# Mutating a minibinder against an ANTAR domain protein

The most distinctive residue at this site is a target arginine, which reaches out from a helix to hydrogen bond with the binder's backbone. The target is an ANTAR domain-containing protein from Actinomycetes, and the binder is a helical minibinder of 65 residues. Every structure and binding effect described here is computed, not measured.

Target sequence: MADTATIGILQERAVRHGETLSEQLQTALNSRVTIEQAKGVLAVTGGLSMNDAFTALRAYARSHNLMLGNVARALAERKLDPALLLPRRDHTS

Starting binder: PPSYREKMQSVMEILSRDPEAGRIFIRLQYESPSNKDFVRRLSRRLSRIKTPRAREALRILRELQ

A model of the two together, with the target as the first chain:
Amino acid sequence: MADTATIGILQERAVRHGETLSEQLQTALNSRVTIEQAKGVLAVTGGLSMNDAFTALRAYARSHNLMLGNVARALAERKLDPALLLPRRDHTS
Amino acid sequence: PPSYREKMQSVMEILSRDPEAGRIFIRLQYESPSNKDFVRRLSRRLSRIKTPRAREALRILRELQ
């Protein structure tokens, strides 16, 4: 389940592909747990605030045409290197 | 007292029969930076929806705050 857009558009894609509203609600609720876990990984690994971790997570999902929940799951399961989502400090003044 | 997850399951079941409120639930799950922020934002949005289902879900959400 991949999508390039905002969280709302990602869930609307699932609706367009035949998921019921009830299924979408359950997916969103389950994804929240995983998203919180992924935020924690990014915050610890990169020294980010939880808000910045959330921003980084969303930015990666959007730029890679991926579902936010799937990116979060990959981070939580150690299948995606959190460094790929972190801002590059050596590029800033 | 019932856990956060049990209460959220109840809210979800109620809102599954209210497409307007259900879409708000879904949007805020992904837009809110934290669970605490989600509960606050959803409660605010549901207080402005005048359906019986939105009112019942709001009652449950107040138990989390």

At the start, binder helices 1 and 2 lie against a largely nonpolar strip of the target formed by L21, L25, A28, L29 and I35. The end of binder helix 2 and the following loop meet that arginine, target R32, and the loop also reaches target K39. Each round mutates the template, meaning the best design so far, and is compared with it.

## Round 1: M8Q

M8Q is predicted to weaken binding. In binder helix 1, methionine and glutamine both rest against target L29, but the mutant loses the backbone hydrogen bond between binder P33 and target R32. That distant loss may matter, though the local contacts don't explain it. The template keeps M8.

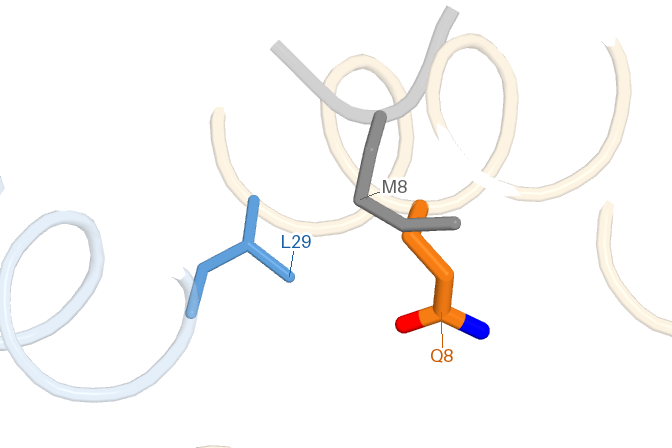
M8Q beside target L29, with the old side chain in gray, the new one in orange and target residues in blue. Dashes in these pictures mark polar contacts in a single prediction; the text goes by what most predictions agree on, which may be fewer bonds.

## Round 2: P33E

P33E leaves predicted binding about where it was. This binder loop position keeps its backbone hydrogen bonds to target R32 and K39, and the glutamate adds contact with target F54. Bonds made through the backbone need no particular side chain, which probably explains the tolerance. The mutation is not carried forward.

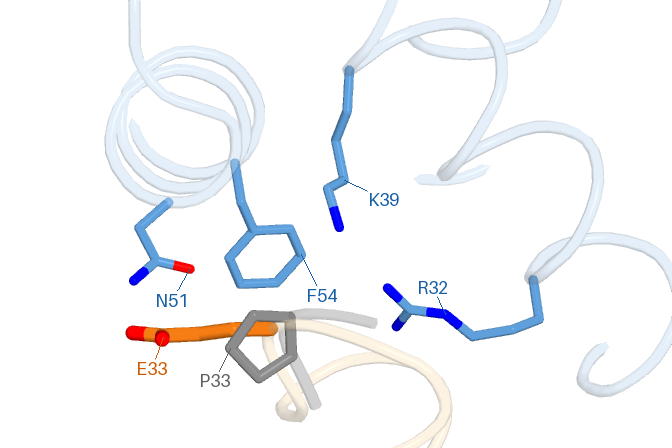
P33E with target R32, K39, N51 and F54.

## Round 3: E31A

E31A is expected to neither help nor hurt. Binder E31, in helix 2, only grazes target F54, and alanine is similarly marginal beside F54 and R58. The glutamate seems to contribute little to the interface, and the template stays as it is.

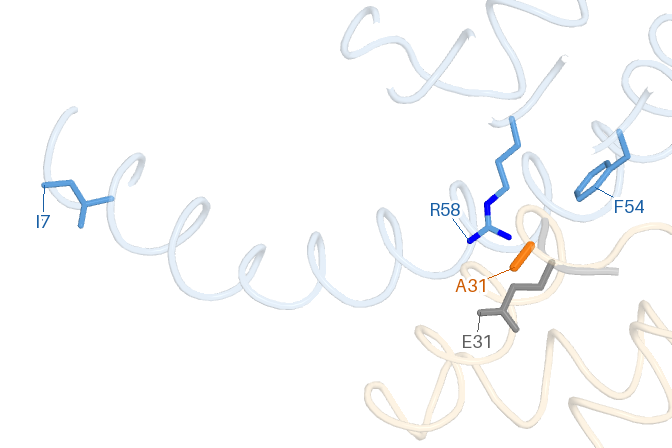
E31A near target F54 and R58.

## Round 4: Y30M

With Y30M, the design is less likely to bind, by the model. The tyrosine in binder helix 2 sits against target A28, S31, I35 and L68 and hydrogen bonds to S31. Methionine retains only I35 and L68, suggesting that a flexible nonpolar chain replaces just part of what the ring and hydroxyl supply.

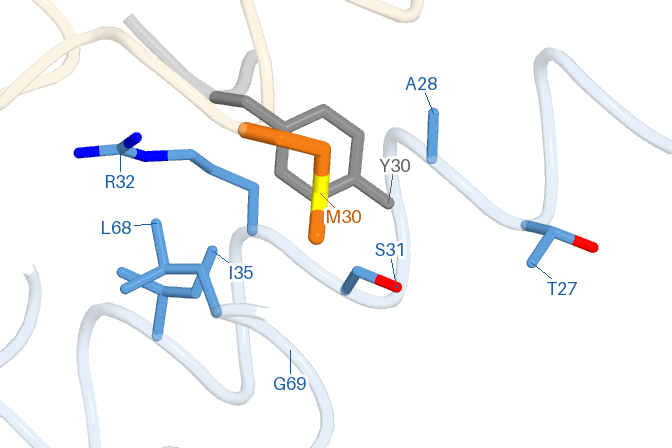
Y30M among target A28, S31, I35 and L68.

## Round 5: M12V

M12V is expected to enhance affinity, and it becomes part of the template. Methionine at this helix 1 position touches target L25 and Q26, whereas valine touches L25 and L29. Trading a polar neighbor for another leucine plausibly gives a better hydrophobic fit, and valine has less flexibility to lose on binding.

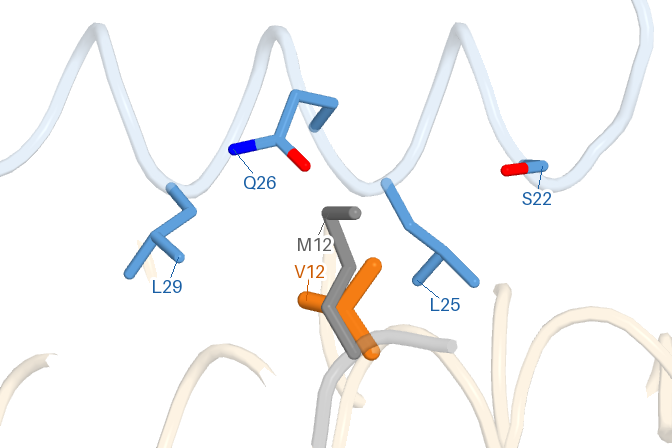
M12V with target S22, L25, Q26 and L29.

## Round 6: Y30L

Y30L, made on the new V12 template, is expected to hurt badly. Binder Y30 contacts target S31, I35 and L68 here, with a hydrogen bond to S31. The leucine variant cannot be placed reliably on the target, so its contacts are unknown. As with methionine, losing tyrosine's reach and broad ring is a plausible cause.

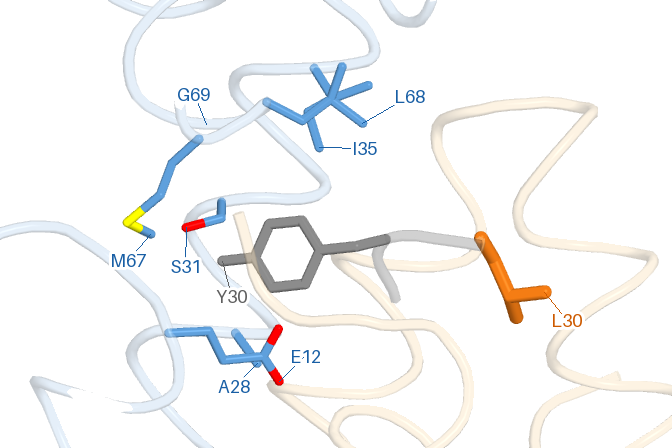
Y30L laid onto the earlier design's pose, near target A28, S31, I35 and L68.

## Round 7: P33R

Predicted affinity is essentially unchanged by P33R. The template's proline touches target F54 and makes backbone hydrogen bonds to R32 and K39. Arginine keeps F54 and K39 and adds hydrogen bonds to target N51 and T55, but it loses the R32 bond and brings its positive charge close to target R58. The gains and costs may cancel, and P33 stays.

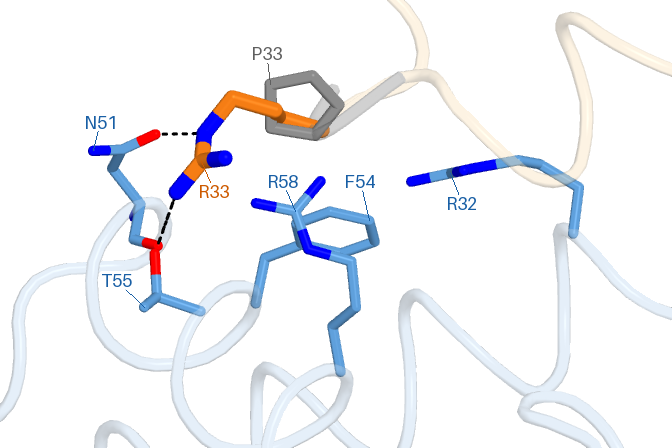
P33R with target R32, N51, F54, T55 and R58.

## Round 8: P33W

P33W is expected to reduce affinity. Tryptophan preserves the loop's backbone bonds to target R32 and K39 and its contact with F54, and it also reaches target N51. These contacts don't account for the result. Since glutamate and arginine are tolerated, rigid bulk may be the difficulty.

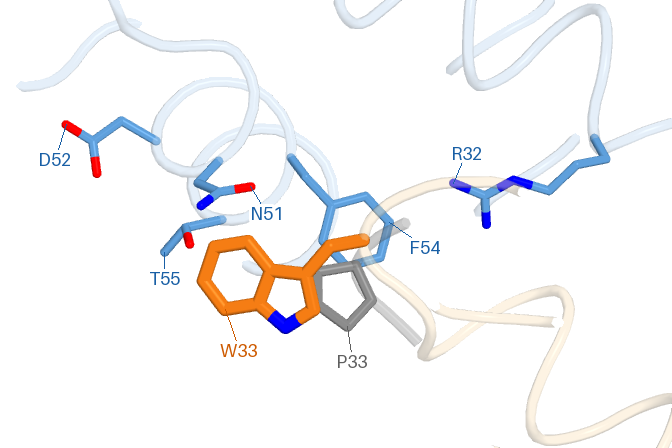
P33W beside target R32, N51 and F54.

## Round 9: E31P

The model makes E31P less likely to bind than the template. Position 31 remains at the fringe, near target R58, but binder I26 loses target A28, and binder Y30 loses both its packing and its hydrogen bond with target S31. Binder Q9 and F25 pick up target L29 and A28, respectively. Proline lacks a backbone NH and probably distorts the end of helix 2.

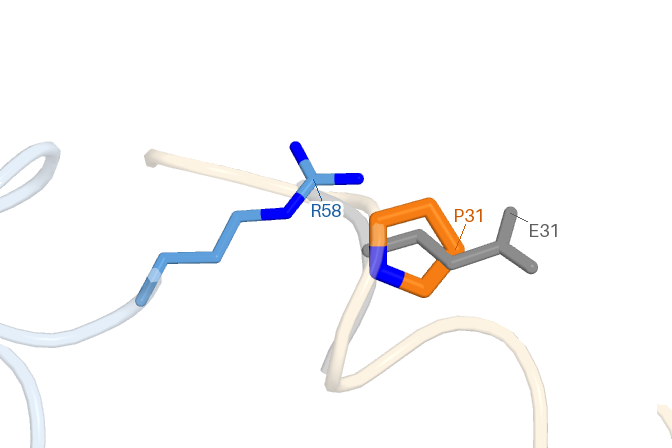
E31P near target R58.

## Round 10: E31W

E31W is predicted to weaken binding. Where glutamate only skims target F54 and R58, tryptophan lies against R58 and R62. Aromatic rings often pair well with arginine, so the contacts offer no clear reason for the decline. Lost charge alone is an unlikely cause, because alanine is tolerated in round 3.

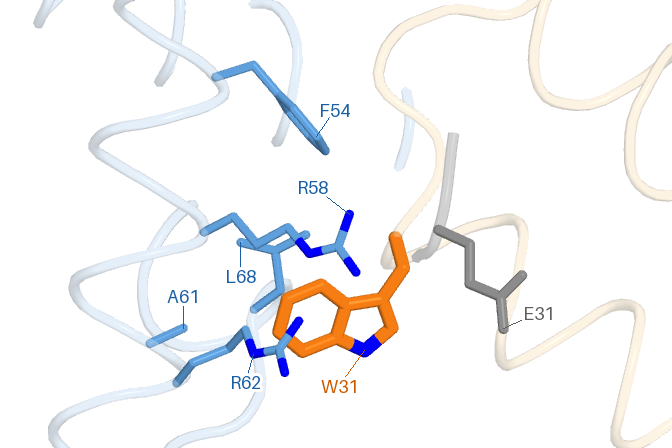
E31W with target F54, R58 and R62.

## Round 11: S34W

A large drop in predicted affinity follows S34W. The small serine in the binder loop sits just within reach of target R32, E36 and K39, while tryptophan settles against target F54.

Binder F25 gains target A28 and binder F38 gains target R32. Meanwhile, binder I26 loses A28, Q29 loses its backbone bond to R32, and Y30 loses its hydrogen bond to target S31. Making room for the ring appears to shift helix 2 out of position.

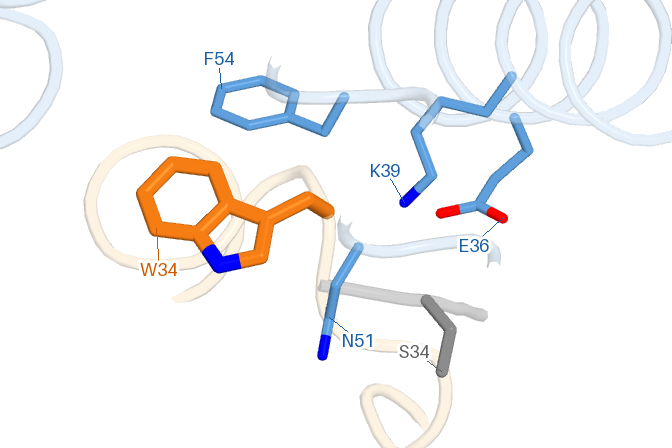
S34W with the old binder laid onto the new pose, near target E36, K39, N51 and F54.

## Round 12: I26T

I26T is expected to hurt. Isoleucine in binder helix 2 spans target Q24, L25 and A28, but threonine reaches only A28. Both residues branch at the beta carbon, so the likely problem is that threonine offers less nonpolar surface and puts a hydroxyl on a greasy patch.

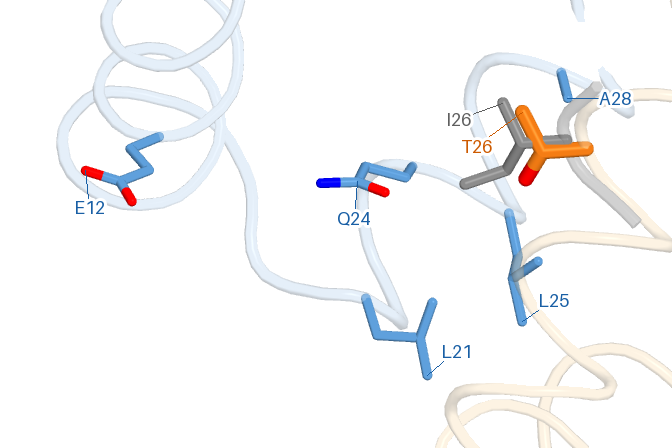
I26T facing target L21, Q24, L25 and A28.

## Round 13: Q29W

Q29W makes the design far less likely to bind, by the model. Binder Q29, in helix 2, nestles against target A28 and R32, and its backbone hydrogen bonds to R32. Tryptophan adds contact with target L29 and a hydrogen bond to the backbone of A28, but gives up the R32 bond.

Binder P33 also loses its bond to R32, and binder I26 and Y30 lose packing with target A28 and S31, although binder Q9 gains L29. The bulky ring seems to make its own contacts at its neighbors' expense.

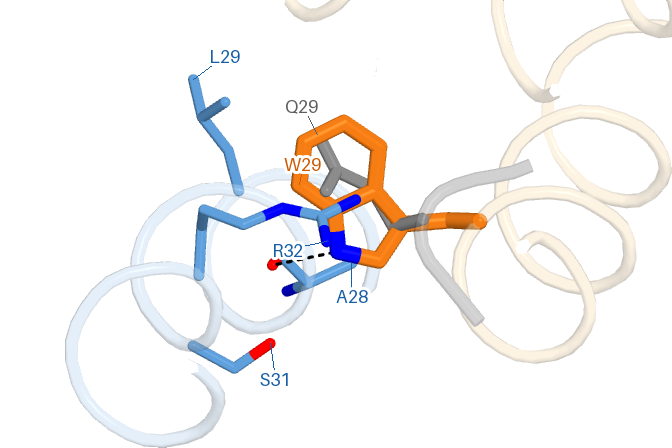
Q29W among target A28, L29, S31 and R32.

## Round 14: F25Y

Binding is predicted to be weaker with F25Y. Either ring in binder helix 2 leans on target L25. Elsewhere, binder R5 gains target L29, and binder P33 loses its backbone bond to target R32. The added hydroxyl may be awkward in these nonpolar surroundings and nudge the pose.

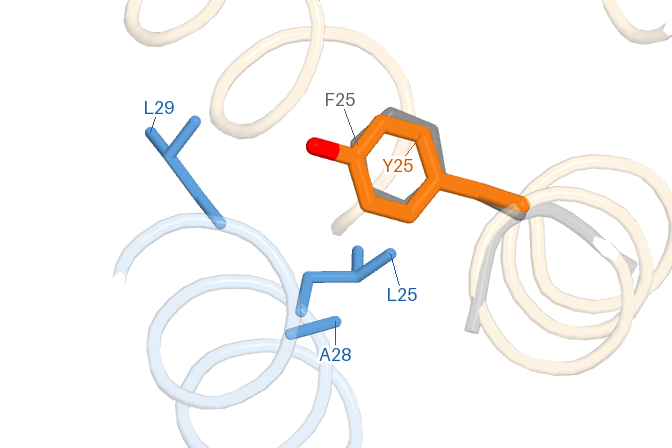
F25Y beside target L25, A28 and L29.

## Round 15: I26V

I26V makes no appreciable difference to expected affinity. Valine covers target Q24, L25 and A28 just as isoleucine does. Valine and threonine are nearly the same shape, so comparison with round 12 suggests that nonpolar character matters more here than exact length. The template keeps I26.

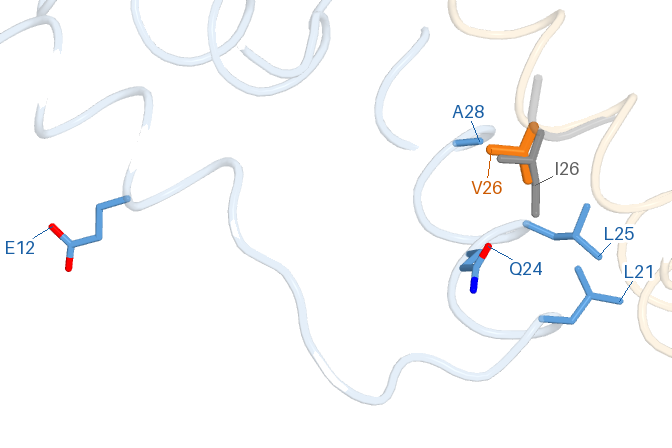
I26V facing target L21, Q24, L25 and A28.

## Round 16: Q29D

Q29D is expected to reduce affinity sharply. Aspartate keeps the contact with target A28 and the backbone bond to R32, and replaces glutamine's packing against R32 with a salt bridge. However, binder I26 loses A28, and binder Y30 loses its hold on target S31.

New contacts from binder Q9, F25 and F38 to target L29, A28 and R32, respectively, point to a shifted pose. The shorter side chain may reach the arginine's charge only by unseating helix 2.

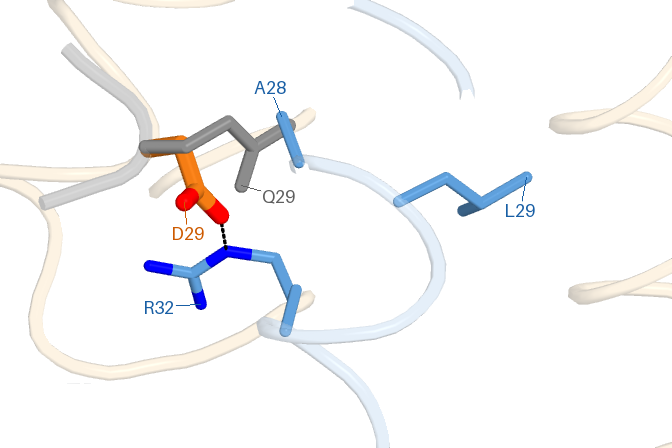
Q29D with target A28, L29 and R32.

## Round 17: L15F

L15F is expected to hurt binding. Leucine in binder helix 1 only brushes target L21 and L25. Phenylalanine makes fuller contact with L25, and binder R5 gains target L29. Nothing in these contacts explains the setback, though the larger ring could crowd the binder's own helices.

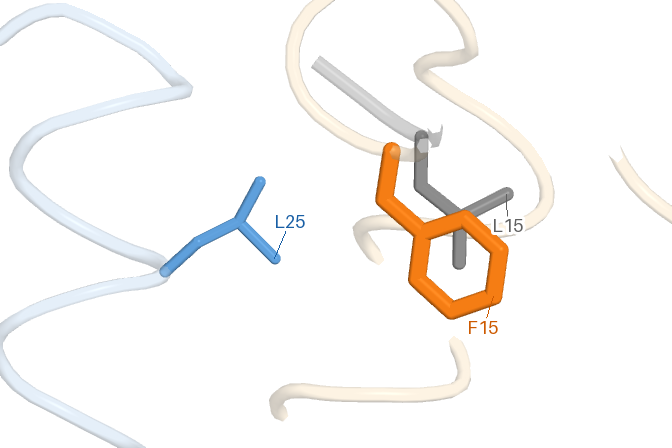
L15F next to target L25.

## Round 18: V12L

With V12L, the design is about as likely to bind as the template, by the model. Leucine keeps valine's contacts with target L25 and L29 and also touches Q26, as methionine does at the start. The gain in round 5 therefore probably reflects reaching L29 more than leaving Q26. V12 stays.

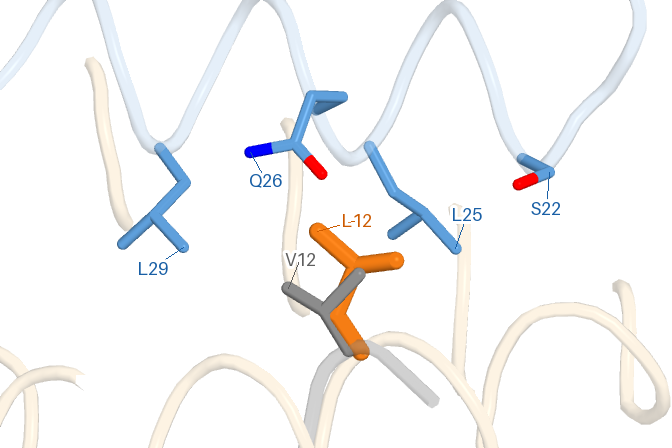
V12L with target S22, L25, Q26 and L29.

## Round 19: M8Q

M8Q, now made alongside V12, is predicted to strengthen binding and joins the template. Old and new side chains again both touch target L29, so the local contacts don't explain the reversal from round 1. This time, though, binder P33 keeps its backbone bond to target R32. Position 12 is one helical turn away, and with valine covering L29, a polar residue at position 8 may be easier to accommodate.

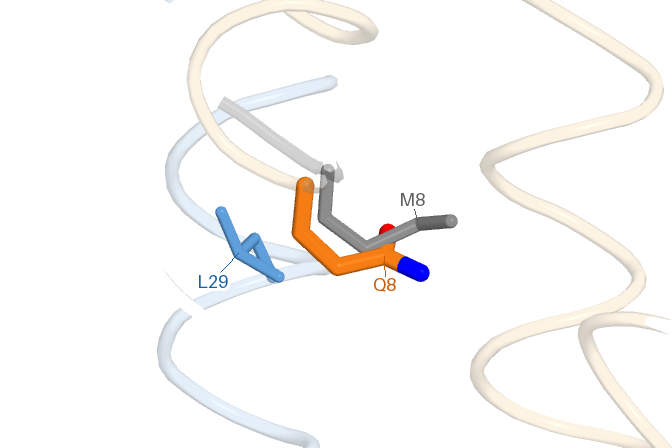
M8Q beside target L29.

## The final design: M12V+M8Q

The best design overall carries M12V+M8Q. By the model, it is far more likely to bind than the starting design, and its interface is predicted with moderate confidence.

Final binder: PPSYREKQQSVVEILSRDPEAGRIFIRLQYESPSNKDFVRRLSRRLSRIKTPRAREALRILRELQ

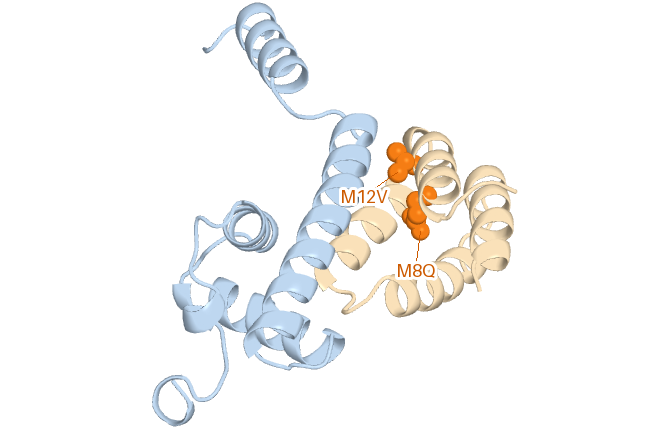
The whole final complex, with the target in pale blue, the binder in pale orange and the side chains changed by M12V+M8Q as orange spheres.

## What this target wants from a binder

The predictions favor nonpolar side chains along the target's L25, A28 and L29 strip: valine or leucine at binder position 12, phenylalanine at 25, and isoleucine or valine at 26. Glutamine at 8 is favored alongside V12 but disfavored alongside M12. At the polar edge of the final interface, binder R5 and Q9 hydrogen bond to target N30 and Q26, though neither position is tested by mutation.

Around target R32, the predictions favor binder Q29 and Y30, with the backbone of binder Q29, S32 and P33 placed to accept hydrogen bonds from the arginine. In the final design, Y30 lies against target A28, S31 and I35 without its earlier hydrogen bond, so its ring may matter more than its hydroxyl. Nearby, the binder tolerates alanine at 31 and glutamate or arginine at 33.

The model disfavors tryptophan at binder positions 29, 31, 33 and 34, phenylalanine at 15, proline at 31, aspartate at 29, methionine or leucine at 30, and hydroxyls at 25 or 26. Several of these add contacts, even a salt bridge, yet still lower expected affinity. The predictions favor keeping helix 2 and its loop seated while refining how helix 1 meets the target's leucines.